Interviewer: The target is the Plasmid stabilization system protein, possibly one domain of it: MARIAWTKSAAKQLLKIDTRYRKPITQKVSELTSFPDVNLDLKKLFGNGGDYRLRVGDYRIIFNLIDGEPVVIEITRIARRTSKTW
The starting binder is a nanobody, with residues numbered straight along the chain: QVQLQESGGGLVQPGGSLRLSCAASGTGSTLRFMGWYRQAPGKERELVASILGKSNINYAESVEGRFTISRDNVKNTLYLQMNSLKPEDTAMYYCRDYISRSWGQGTQVTVSS

A model of the two together, with the target as the first chain:
Amino acid sequence: MARIAWTKSAAKQLLKIDTRYRKPITQKVSELTSFPDVNLDLKKLFGNGGDYRLRVGDYRIIFNLIDGEPVVIEITRIARRTSKTW
Amino acid sequence: QVQLQESGGGLVQPGGSLRLSCAASGTGSTLRFMGWYRQAPGKERELVASILGKSNINYAESVEGRFTISRDNVKNTLYLQMNSLKPEDTAMYYCRDYISRSWGQGTQVTVSS
Repeated sequence: MARIAWTKSAAKQLLKIDTRYRKPITQKVSELTSFPDVNLDLKKLFGNGGDYRLRVGDYRIIFNLIDGEPVVIEITRIARRTSKTW
Repeated sequence: QVQLQESGGGLVQPGGSLRLSCAASGTGSTLRFMGWYRQAPGKERELVASILGKSNINYAESVEGRFTISRDNVKNTLYLQMNSLKPEDTAMYYCRDYISRSWGQGTQVTVSS
């Protein structure tokens, strides 16, 4: 099992997303608490800061793992797929 | 601590196939967040394939359609099936457990005529 933490930046990004799309994101992020036994659209990222990307619709959620008991999944960034930075 | 031991490498002709194994042992191994990497001489280690969680699998573009990652939880072993091998696939191949941050010692794959 894992605990979910949000950086200030990621939390602000979430609040700027239209409420229609916000709930699906928070629901999928909450499923990460079942780590490591998750069934989510994940990718291991290399060389770009965050360690993993979760996809929810058009949104990409960047997170890392912080060692501990429990492991902490830290959400660091949310971006839309149409962003030039993706 | 998780220990990883790769095997199954060798010398093969272009177009051939190999199956790599990564046997995991030690406490805490779940094979849930695993990857295969390779490193050719003078090159950086690169991700080849990953399996994240129950069934989320990703491949490097250069191997997609030719390589297949899988795991056997009864044998506690991760596999990489490599088909249609090319000389460019020549490298030392490593498995990694992302949770324990462990690496195996590697197995050499050489593809040459």

Designer: Every structure here, and every verdict on binding, is inferred by computation; nothing has been measured.

Interviewer: The first mutant pairs Asn58 to Arg in CDR2 with Arg101 to Leu in CDR3. Asn58 hydrogen-bonds to the backbone of the target's Leu42 and rests on its Lys43, while Arg101 forms a salt bridge with the target's Asp67. Do these mutations hurt or help binding to the target?

Designer: They hurt, and the predicted loss is large. The binder is modelled in a different pose, where Arg58 bonds to the backbone of the target's Ser34 and Leu101 lies against Lys43, Lys44 and Tyr52. Leucine has no charge to offer Asp67, which may be part of the problem, though the two mutations can't be separated. The starting design stays the current lead.

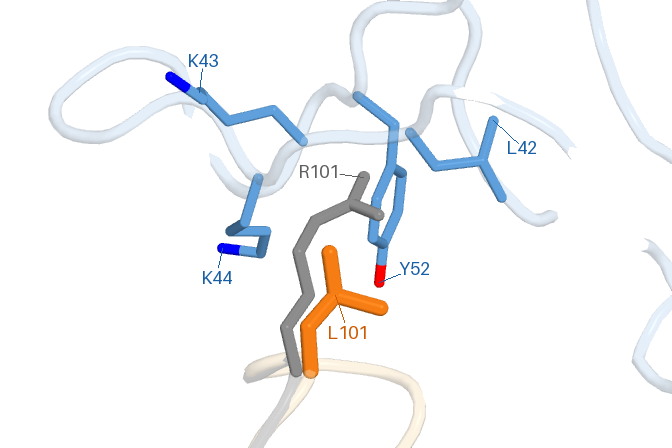
Arg101 to Leu, with the old side chain in gray, the new one in orange and the target's Leu42, Lys43, Lys44 and Tyr52 in blue; the old binder is laid onto the new pose. The close-ups each come from a single predicted structure, whose polar contacts are dashed; the text follows the consensus of the predictions, so the two can differ.

Interviewer: Next, Arg32 to Tyr in CDR1 and Gly53 to Tyr in CDR2. Arg32 sits on the target's Pro36 and forms a salt bridge with Asp37, both in a loop. Gly53 only grazes Pro36 and Val38. What happens to binding if we go with this pair?

Designer: It gets much weaker, by prediction. The pose changes again: Tyr32 has only a glancing contact with the target's Tyr52, and Tyr53 lands on Leu65 and Asp67. Tyrosine can't replace arginine's positive charge beside Asp37, and a bulky ring in place of glycine may not fit the original pose. Which matters more is unclear. The lead is unchanged.

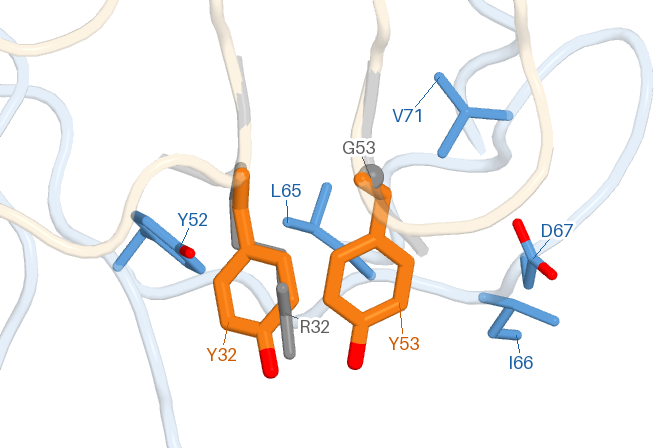
Arg32 to Tyr and Gly53 to Tyr, near the target's Tyr52, Leu65, Ile66, Asp67 and Val71, with the old binder laid onto the new pose.

Interviewer: Now Phe33 to Trp in CDR1 with Ser55 to Asp in CDR2. Phe33 packs against the target's Phe35, Pro36, Val38, Leu42 and Tyr52; Ser55 hydrogen-bonds to Asn39. Claim: this mutant is a better binder than the current lead. Agree or disagree?

Designer: Agree; it is predicted to bind better. Trp33 keeps all of the phenylalanine's contacts, adds the target's Phe63, and hydrogen-bonds to the backbone of Pro36. Asp55 has no steady contact, so the Asn39 bond is gone, and the binder's Lys54 no longer rests on Asp37. The larger aromatic surface probably outweighs those losses, though the pair was only tested together. Both mutations carry forward into the new lead.

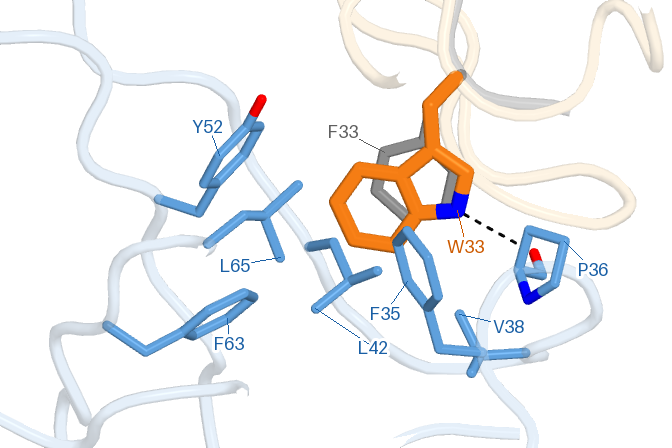
Phe33 to Trp, among the target's Phe35, Pro36, Val38, Leu42, Tyr52, Phe63 and Leu65.

Interviewer: From that lead, Ser50 to Gly in CDR2 and Tyr98 to Gly in CDR3. Ser50 just brushes the target's Lys44, and Tyr98 packs on the same lysine. Tell me what this does to affinity for the target.

Designer: It lowers it, according to the prediction. Gly50 touches nothing steadily, and Gly98 makes only faint contact with the target's Tyr52 and Leu65. Trp33 gains a hydrogen bond to Tyr52 but loses its bond to Pro36's backbone and its packing on Phe63. Glycine has no side chain with which to cover Lys44, a likely cost. The lead stays as it was.

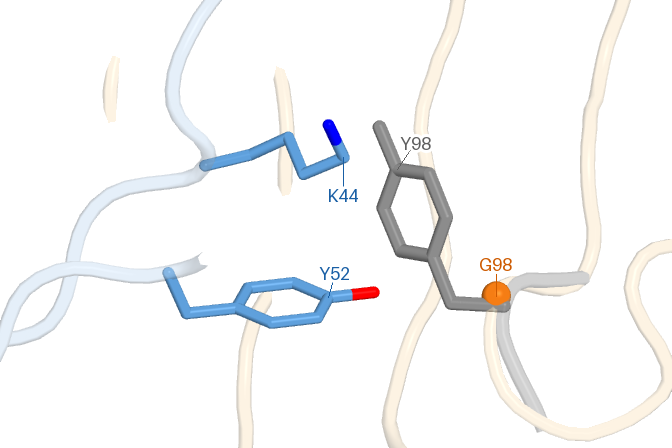
Tyr98 to Gly, beside the target's Lys44 and Tyr52.

Interviewer: Arg32 to His, joined by Ile99 to Met in CDR3. In the lead, Arg32 covers the target's Pro36 and pairs with Asp37, while Ile99 packs on Phe35 and Pro36. Does this hurt or help binding?

Designer: It hurts, with a large predicted drop. His32 still touches Pro36 and Asp37 but makes no salt bridge, and Met99 keeps both of isoleucine's contacts. Trp33 loses Val38. In this lead Arg32 is the only residue pairing with Asp37's charge, so losing that pair is a plausible cause, although the contacts don't fully account for so big a fall. The mutant is dropped.

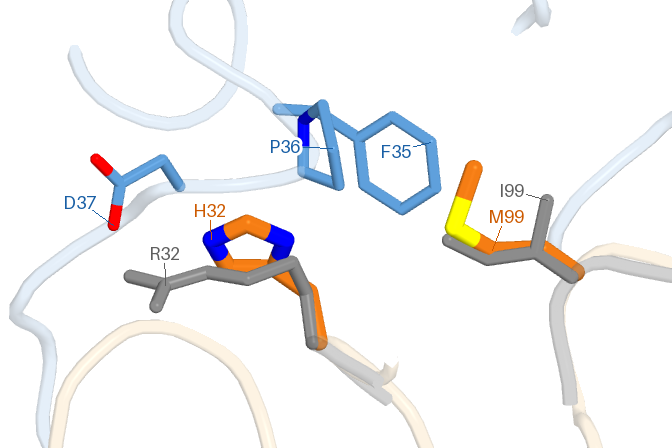
Arg32 to His and Ile99 to Met, near the target's Phe35, Pro36 and Asp37.

Interviewer: Thr30 to Arg in CDR1 and Lys54 to Ile in CDR2. Thr30 has no steady contact with the target; Lys54 shares a backbone-to-backbone hydrogen bond with Val38. What happens to binding if we go with these?

Designer: It improves, by prediction. Arg30 forms a salt bridge with the target's Asp37. Ile54 keeps the backbone bond and now packs on Asp37 and Val38. An added charge pair and a greasy side chain against Val38 both make sense here, but nothing isolates either one. Both mutations go into the new lead.

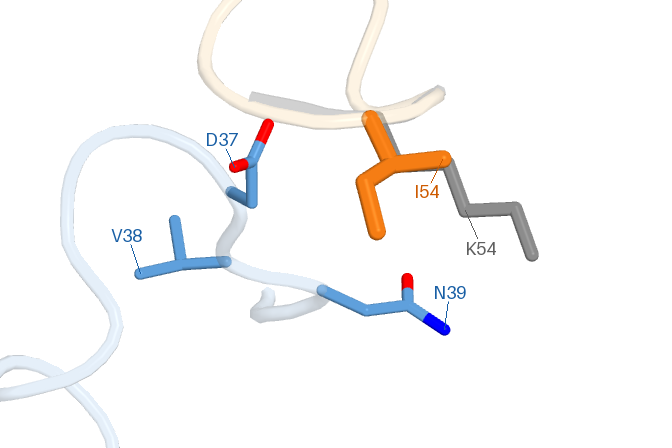
Lys54 to Ile, facing the target's Asp37, Val38 and Asn39.

Interviewer: Two CDR2 mutations: Gly53 to Ala and Asn58 to Ser. Gly53 skims the target's Pro36 and Val38, and Asn58 hydrogen-bonds to Leu42's backbone. Claim: this mutant is a better binder than the current lead. Agree or disagree?

Designer: Disagree; it is predicted to bind worse. Ala53 packs on Val38, but Ile54 loses its backbone bond to Val38 and its packing on Asp37, and Trp33 also loses Val38. Ser58 touches Lys43 without the bond to Leu42. There are gains: the binder's Leu47 and Ala60 reach Phe46, and Asn56 bonds to Leu40's backbone. Perhaps the added bulk at position 53 disturbs its neighbors. The lead holds.

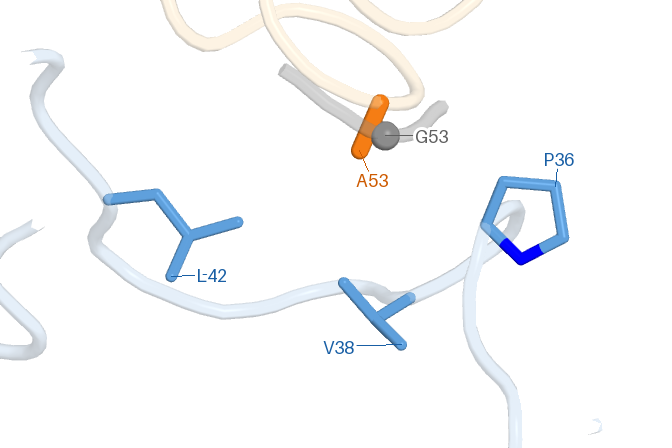
Gly53 to Ala, near the target's Pro36, Val38 and Leu42.

Interviewer: Arg32 to His again, this time with Tyr98 to Gln, and with Arg30 now in the background. Arg32 still packs on the target's Pro36 and pairs with Asp37; Tyr98 still lies on Lys44. What does this do to affinity?

Designer: It lowers it sharply, in the prediction. The binder shifts, His32 touches only Pro36, and Gln98 barely meets the target's Lys44, Tyr52 and Leu65. Trp33 loses Val38, and Arg101 loses its salt bridge with Asp67. Giving up charge pairing at two places likely contributes, but the mutations arrive together. The lead is kept.

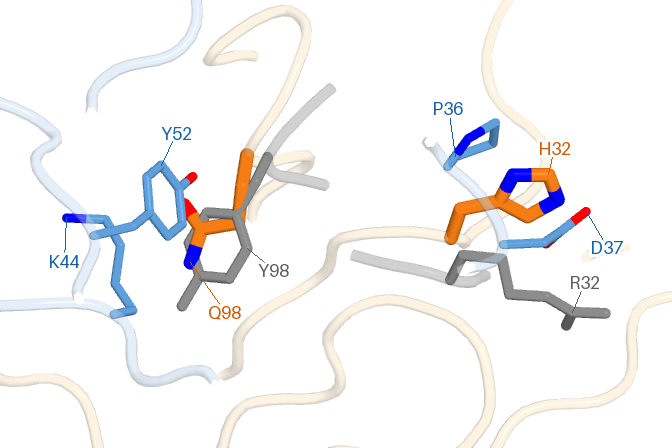
Arg32 to His and Tyr98 to Gln, near the target's Pro36, Asp37, Lys44 and Tyr52.

Interviewer: In CDR2, Leu52 to Lys and Asn58 to Arg. Leu52 packs on the target's Leu42, Lys43, Lys44 and Tyr52, and Asn58 bonds to Leu42's backbone. Does this hurt or help?

Designer: It hurts badly, by prediction. The model no longer places the binder with confidence, so there are no new contacts worth reading. Both mutations bring positive charge towards a strand that already carries Lys43 and Lys44, so repulsion is a reasonable suspicion. The lead doesn't change.

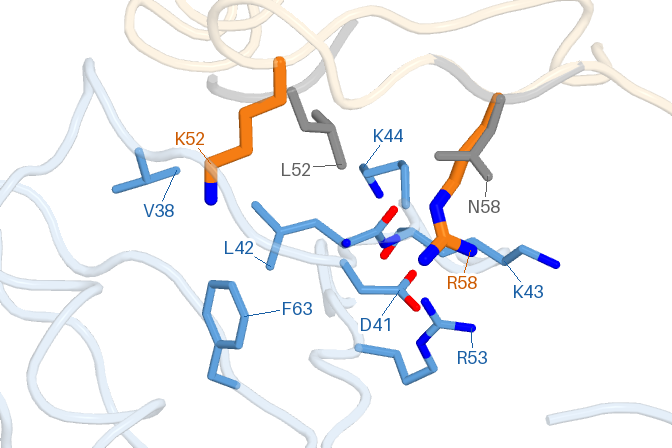
Leu52 to Lys and Asn58 to Arg, laid onto the earlier design's pose, with the target's Val38, Asp41, Leu42, Lys43, Lys44, Arg53 and Phe63.

Interviewer: Trp33 to Met and Ile54 to Lys. Trp33 covers the target's Phe35, Pro36, Val38, Leu42, Tyr52, Phe63 and Leu65 and bonds to Pro36's backbone. Ile54 packs on Asp37 and Val38 and shares a backbone bond with Val38. What happens to binding?

Designer: It gets far weaker in the prediction, and no trustworthy placement emerges. Lysine sat at position 54 in earlier leads, so the loss of Trp33's broad aromatic surface is the likelier culprit. That remains an inference, since Met33 wasn't tried alone. The mutant goes no further.

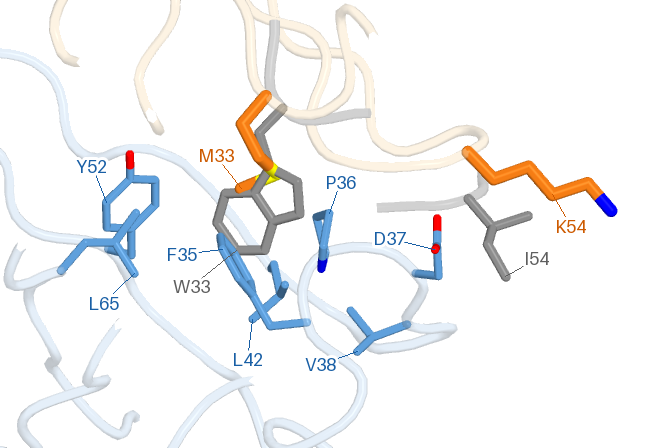
Trp33 to Met and Ile54 to Lys, near the target's Phe35, Pro36, Asp37, Val38, Leu42, Tyr52 and Leu65.

Interviewer: Trp33 to Tyr with Leu52 to Trp. The old residues are the same broad tryptophan and the leucine resting on the target's Leu42, Lys43, Lys44 and Tyr52. Claim: this mutant is a better binder than the current lead. Agree or disagree?

Designer: Disagree; it is predicted to bind much worse, again without a dependable pose. Tyrosine is aromatic but smaller than tryptophan, and tryptophan is much larger than leucine, so a poor fit at either site could be responsible. The prediction can't say which. The lead remains.

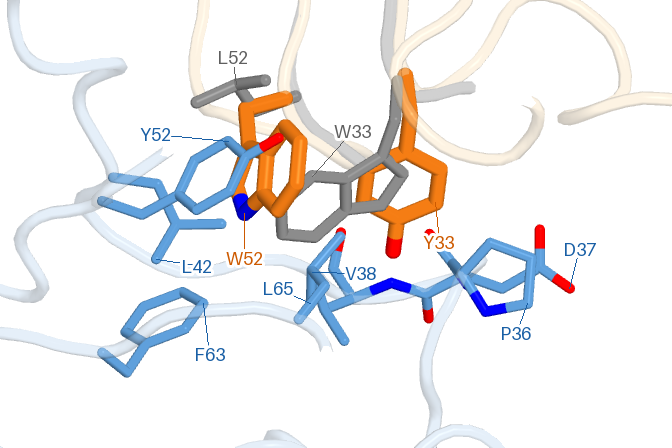
Trp33 to Tyr and Leu52 to Trp, laid onto the earlier design's pose, with the target's Pro36, Asp37, Val38, Leu42, Tyr52, Phe63 and Leu65.

Interviewer: Leu52 to Arg and Ile54 to Tyr. Leu52 has its four contacts around the target's lysines, and Ile54 has Asp37 and Val38. Tell me what this does to affinity.

Designer: It lowers it greatly, by prediction, and the binder's position becomes uncertain. Arg52 would put a positive charge where leucine sits against Lys43 and Lys44, an unfavorable match on charge alone. Tyr54 may add to the trouble. Neither mutation is carried forward.

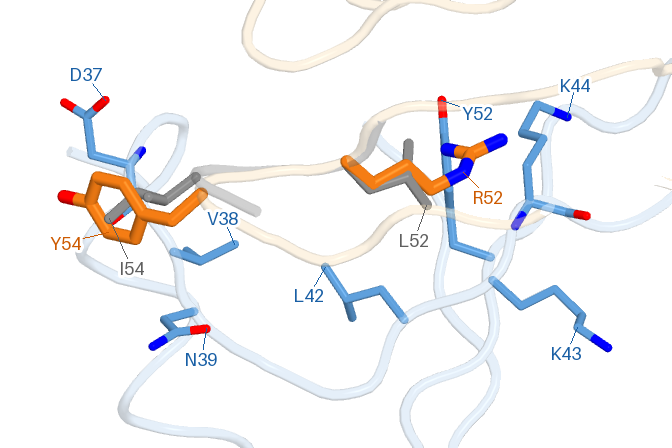
Leu52 to Arg and Ile54 to Tyr, laid onto the earlier design's pose, with the target's Asp37, Val38, Asn39, Leu42, Lys43, Lys44 and Tyr52.

Interviewer: Arg32 to Met and Tyr98 to Asp. Arg32 packs on the target's Pro36 and pairs with Asp37, and Tyr98 packs on Lys44. Does this hurt or help?

Designer: It helps, by prediction. Met32 stays on Pro36 and gives up the salt bridge, but Arg30 still pairs with Asp37. Asp98 packs on Lys44, forms a salt bridge with it, and hydrogen-bonds to the target's Tyr52. The binder's Tyr37 also bonds to Lys44, while Leu47 loses that lysine and Arg96 sits close to it, like charge near like. A negative side chain suits Lys44, which probably helps. Both mutations join the new lead.

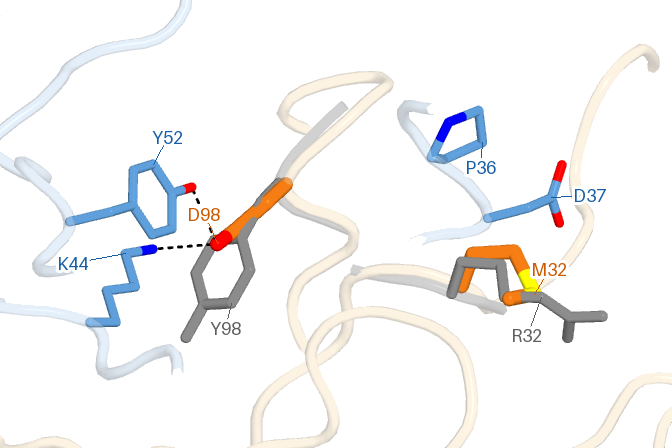
Arg32 to Met and Tyr98 to Asp, near the target's Pro36, Asp37, Lys44 and Tyr52.

Interviewer: Leu52 to Ser and Ile54 to Val. Their current partners are the target's Leu42, Lys43, Lys44 and Tyr52 for Leu52, and Asp37 and Val38 for Ile54. What happens to binding?

Designer: It becomes much weaker, by prediction, and the model loses its confident pose. Valine is close to isoleucine in character, whereas serine is small and polar where leucine was greasy. Suspicion therefore falls on position 52, without proof. The lead stands.

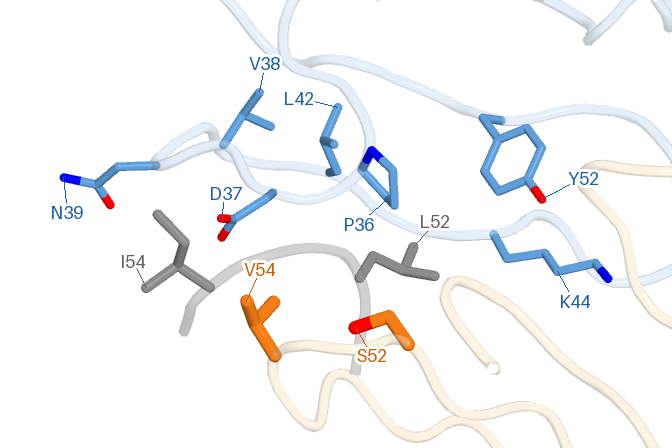
Leu52 to Ser and Ile54 to Val, near the target's Pro36, Asp37, Val38, Asn39, Leu42, Lys44 and Tyr52.

Interviewer: Met32 to Ile and Asn56 to Thr. Met32 packs on the target's Pro36; Asn56, in CDR2, packs on Leu42 and hydrogen-bonds to its backbone. Claim: this mutant is a better binder than the current lead. Agree or disagree?

Designer: Disagree; the prediction has it binding worse. Ile32 touches both Pro36 and Asp37, and Leu47 regains Lys44. Thr56 still packs on Leu42 but bonds to Leu40's backbone instead. That exchange is the only visible loss, and the contacts don't really explain the result. The lead is unchanged.

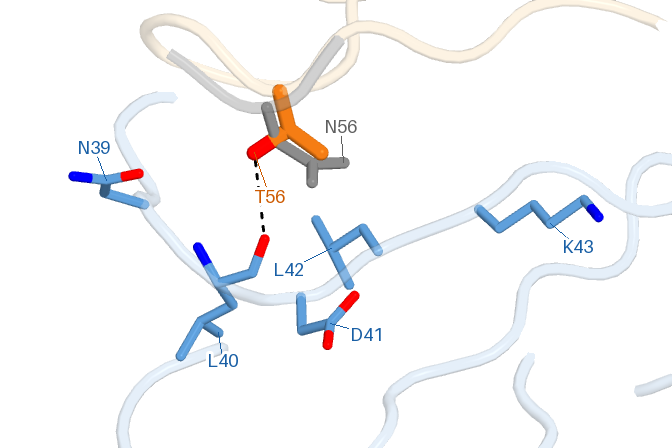
Asn56 to Thr, near the target's Asn39, Leu40, Asp41, Leu42 and Lys43.

Interviewer: Arg30 to Gln and Asp98 back to Tyr. Arg30 pairs with the target's Asp37. Asp98 packs on and pairs with Lys44, and bonds to Tyr52. What does this do to affinity?

Designer: It lowers it, by prediction. Gln30 barely touches Pro36 and Asp37. Tyr98 packs on Lys44 but makes neither the salt bridge nor the Tyr52 bond, and Tyr37 loses its bond to Lys44. Leu47 regains Lys44 and Arg96 is no longer crowded against it, yet two charge pairs are gone, which plausibly costs more. The mutant is set aside.

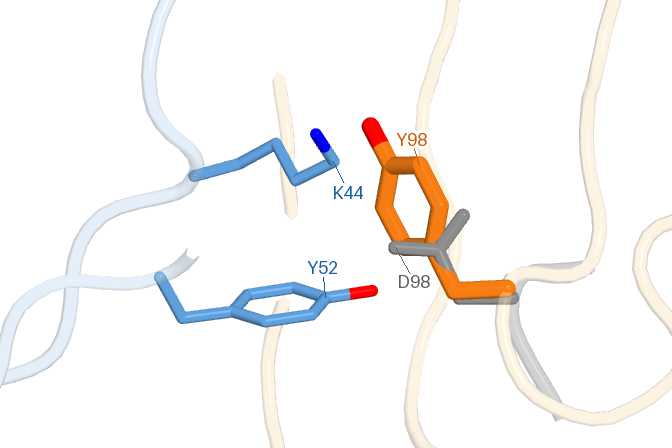
Asp98 to Tyr, beside the target's Lys44 and Tyr52.

Interviewer: So which design finishes as the best?

Designer: The one carrying Thr30 to Arg, Arg32 to Met, Phe33 to Trp, Lys54 to Ile, Ser55 to Asp and Tyr98 to Asp. It is predicted to bind far better than the start, with a confidently modelled interface: QVQLQESGGGLVQPGGSLRLSCAASGTGSRLMWMGWYRQAPGKERELVASILGIDNINYAESVEGRFTISRDNVKNTLYLQMNSLKPEDTAMYYCRDDISRSWGQGTQVTVSS

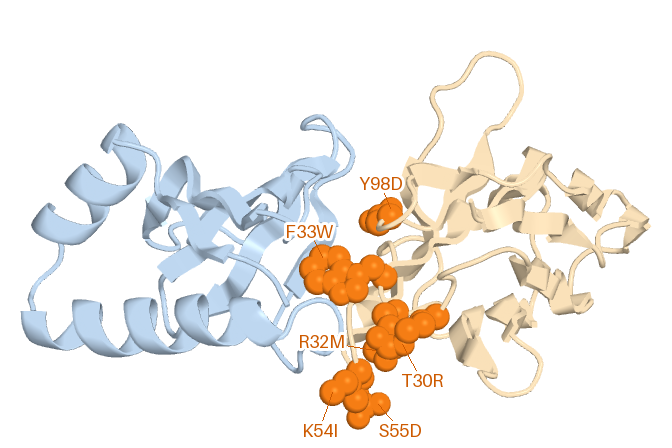
The whole final complex, with the target in pale blue, the binder in pale orange and the side chains that differ from the start as orange spheres.

Interviewer: What does this target want from a binder?

Designer: The predictions favor a greasy center with matched charges around it. At position 33 they favor a broad aromatic: tryptophan came in with a gain, phenylalanine served at the start, and the mutants with methionine or tyrosine lost the pose. Position 52 wants leucine. Lysine, arginine, tryptophan and serine all came with large losses, though always beside a second mutation.

Around that center, the target's Asp37 favors a positive partner, and Arg30 fills that role in the final design. With it in place, Met32 can simply cover Pro36. Lys44 favors a negative partner, Asp98, and Asp67 favors Arg101. Ile54 suits Val38, although lysine was tolerated there earlier.

Asn56 and Asn58 are best kept for their hydrogen bonds to Leu42's backbone, and Gly53 is best left small. Asp55 touches nothing steadily, so it teaches little.

What to avoid is extra positive charge facing Lys43 and Lys44, and trading away a salt bridge with nothing to replace it. Since mutations were tried in pairs, these are leanings, not proofs.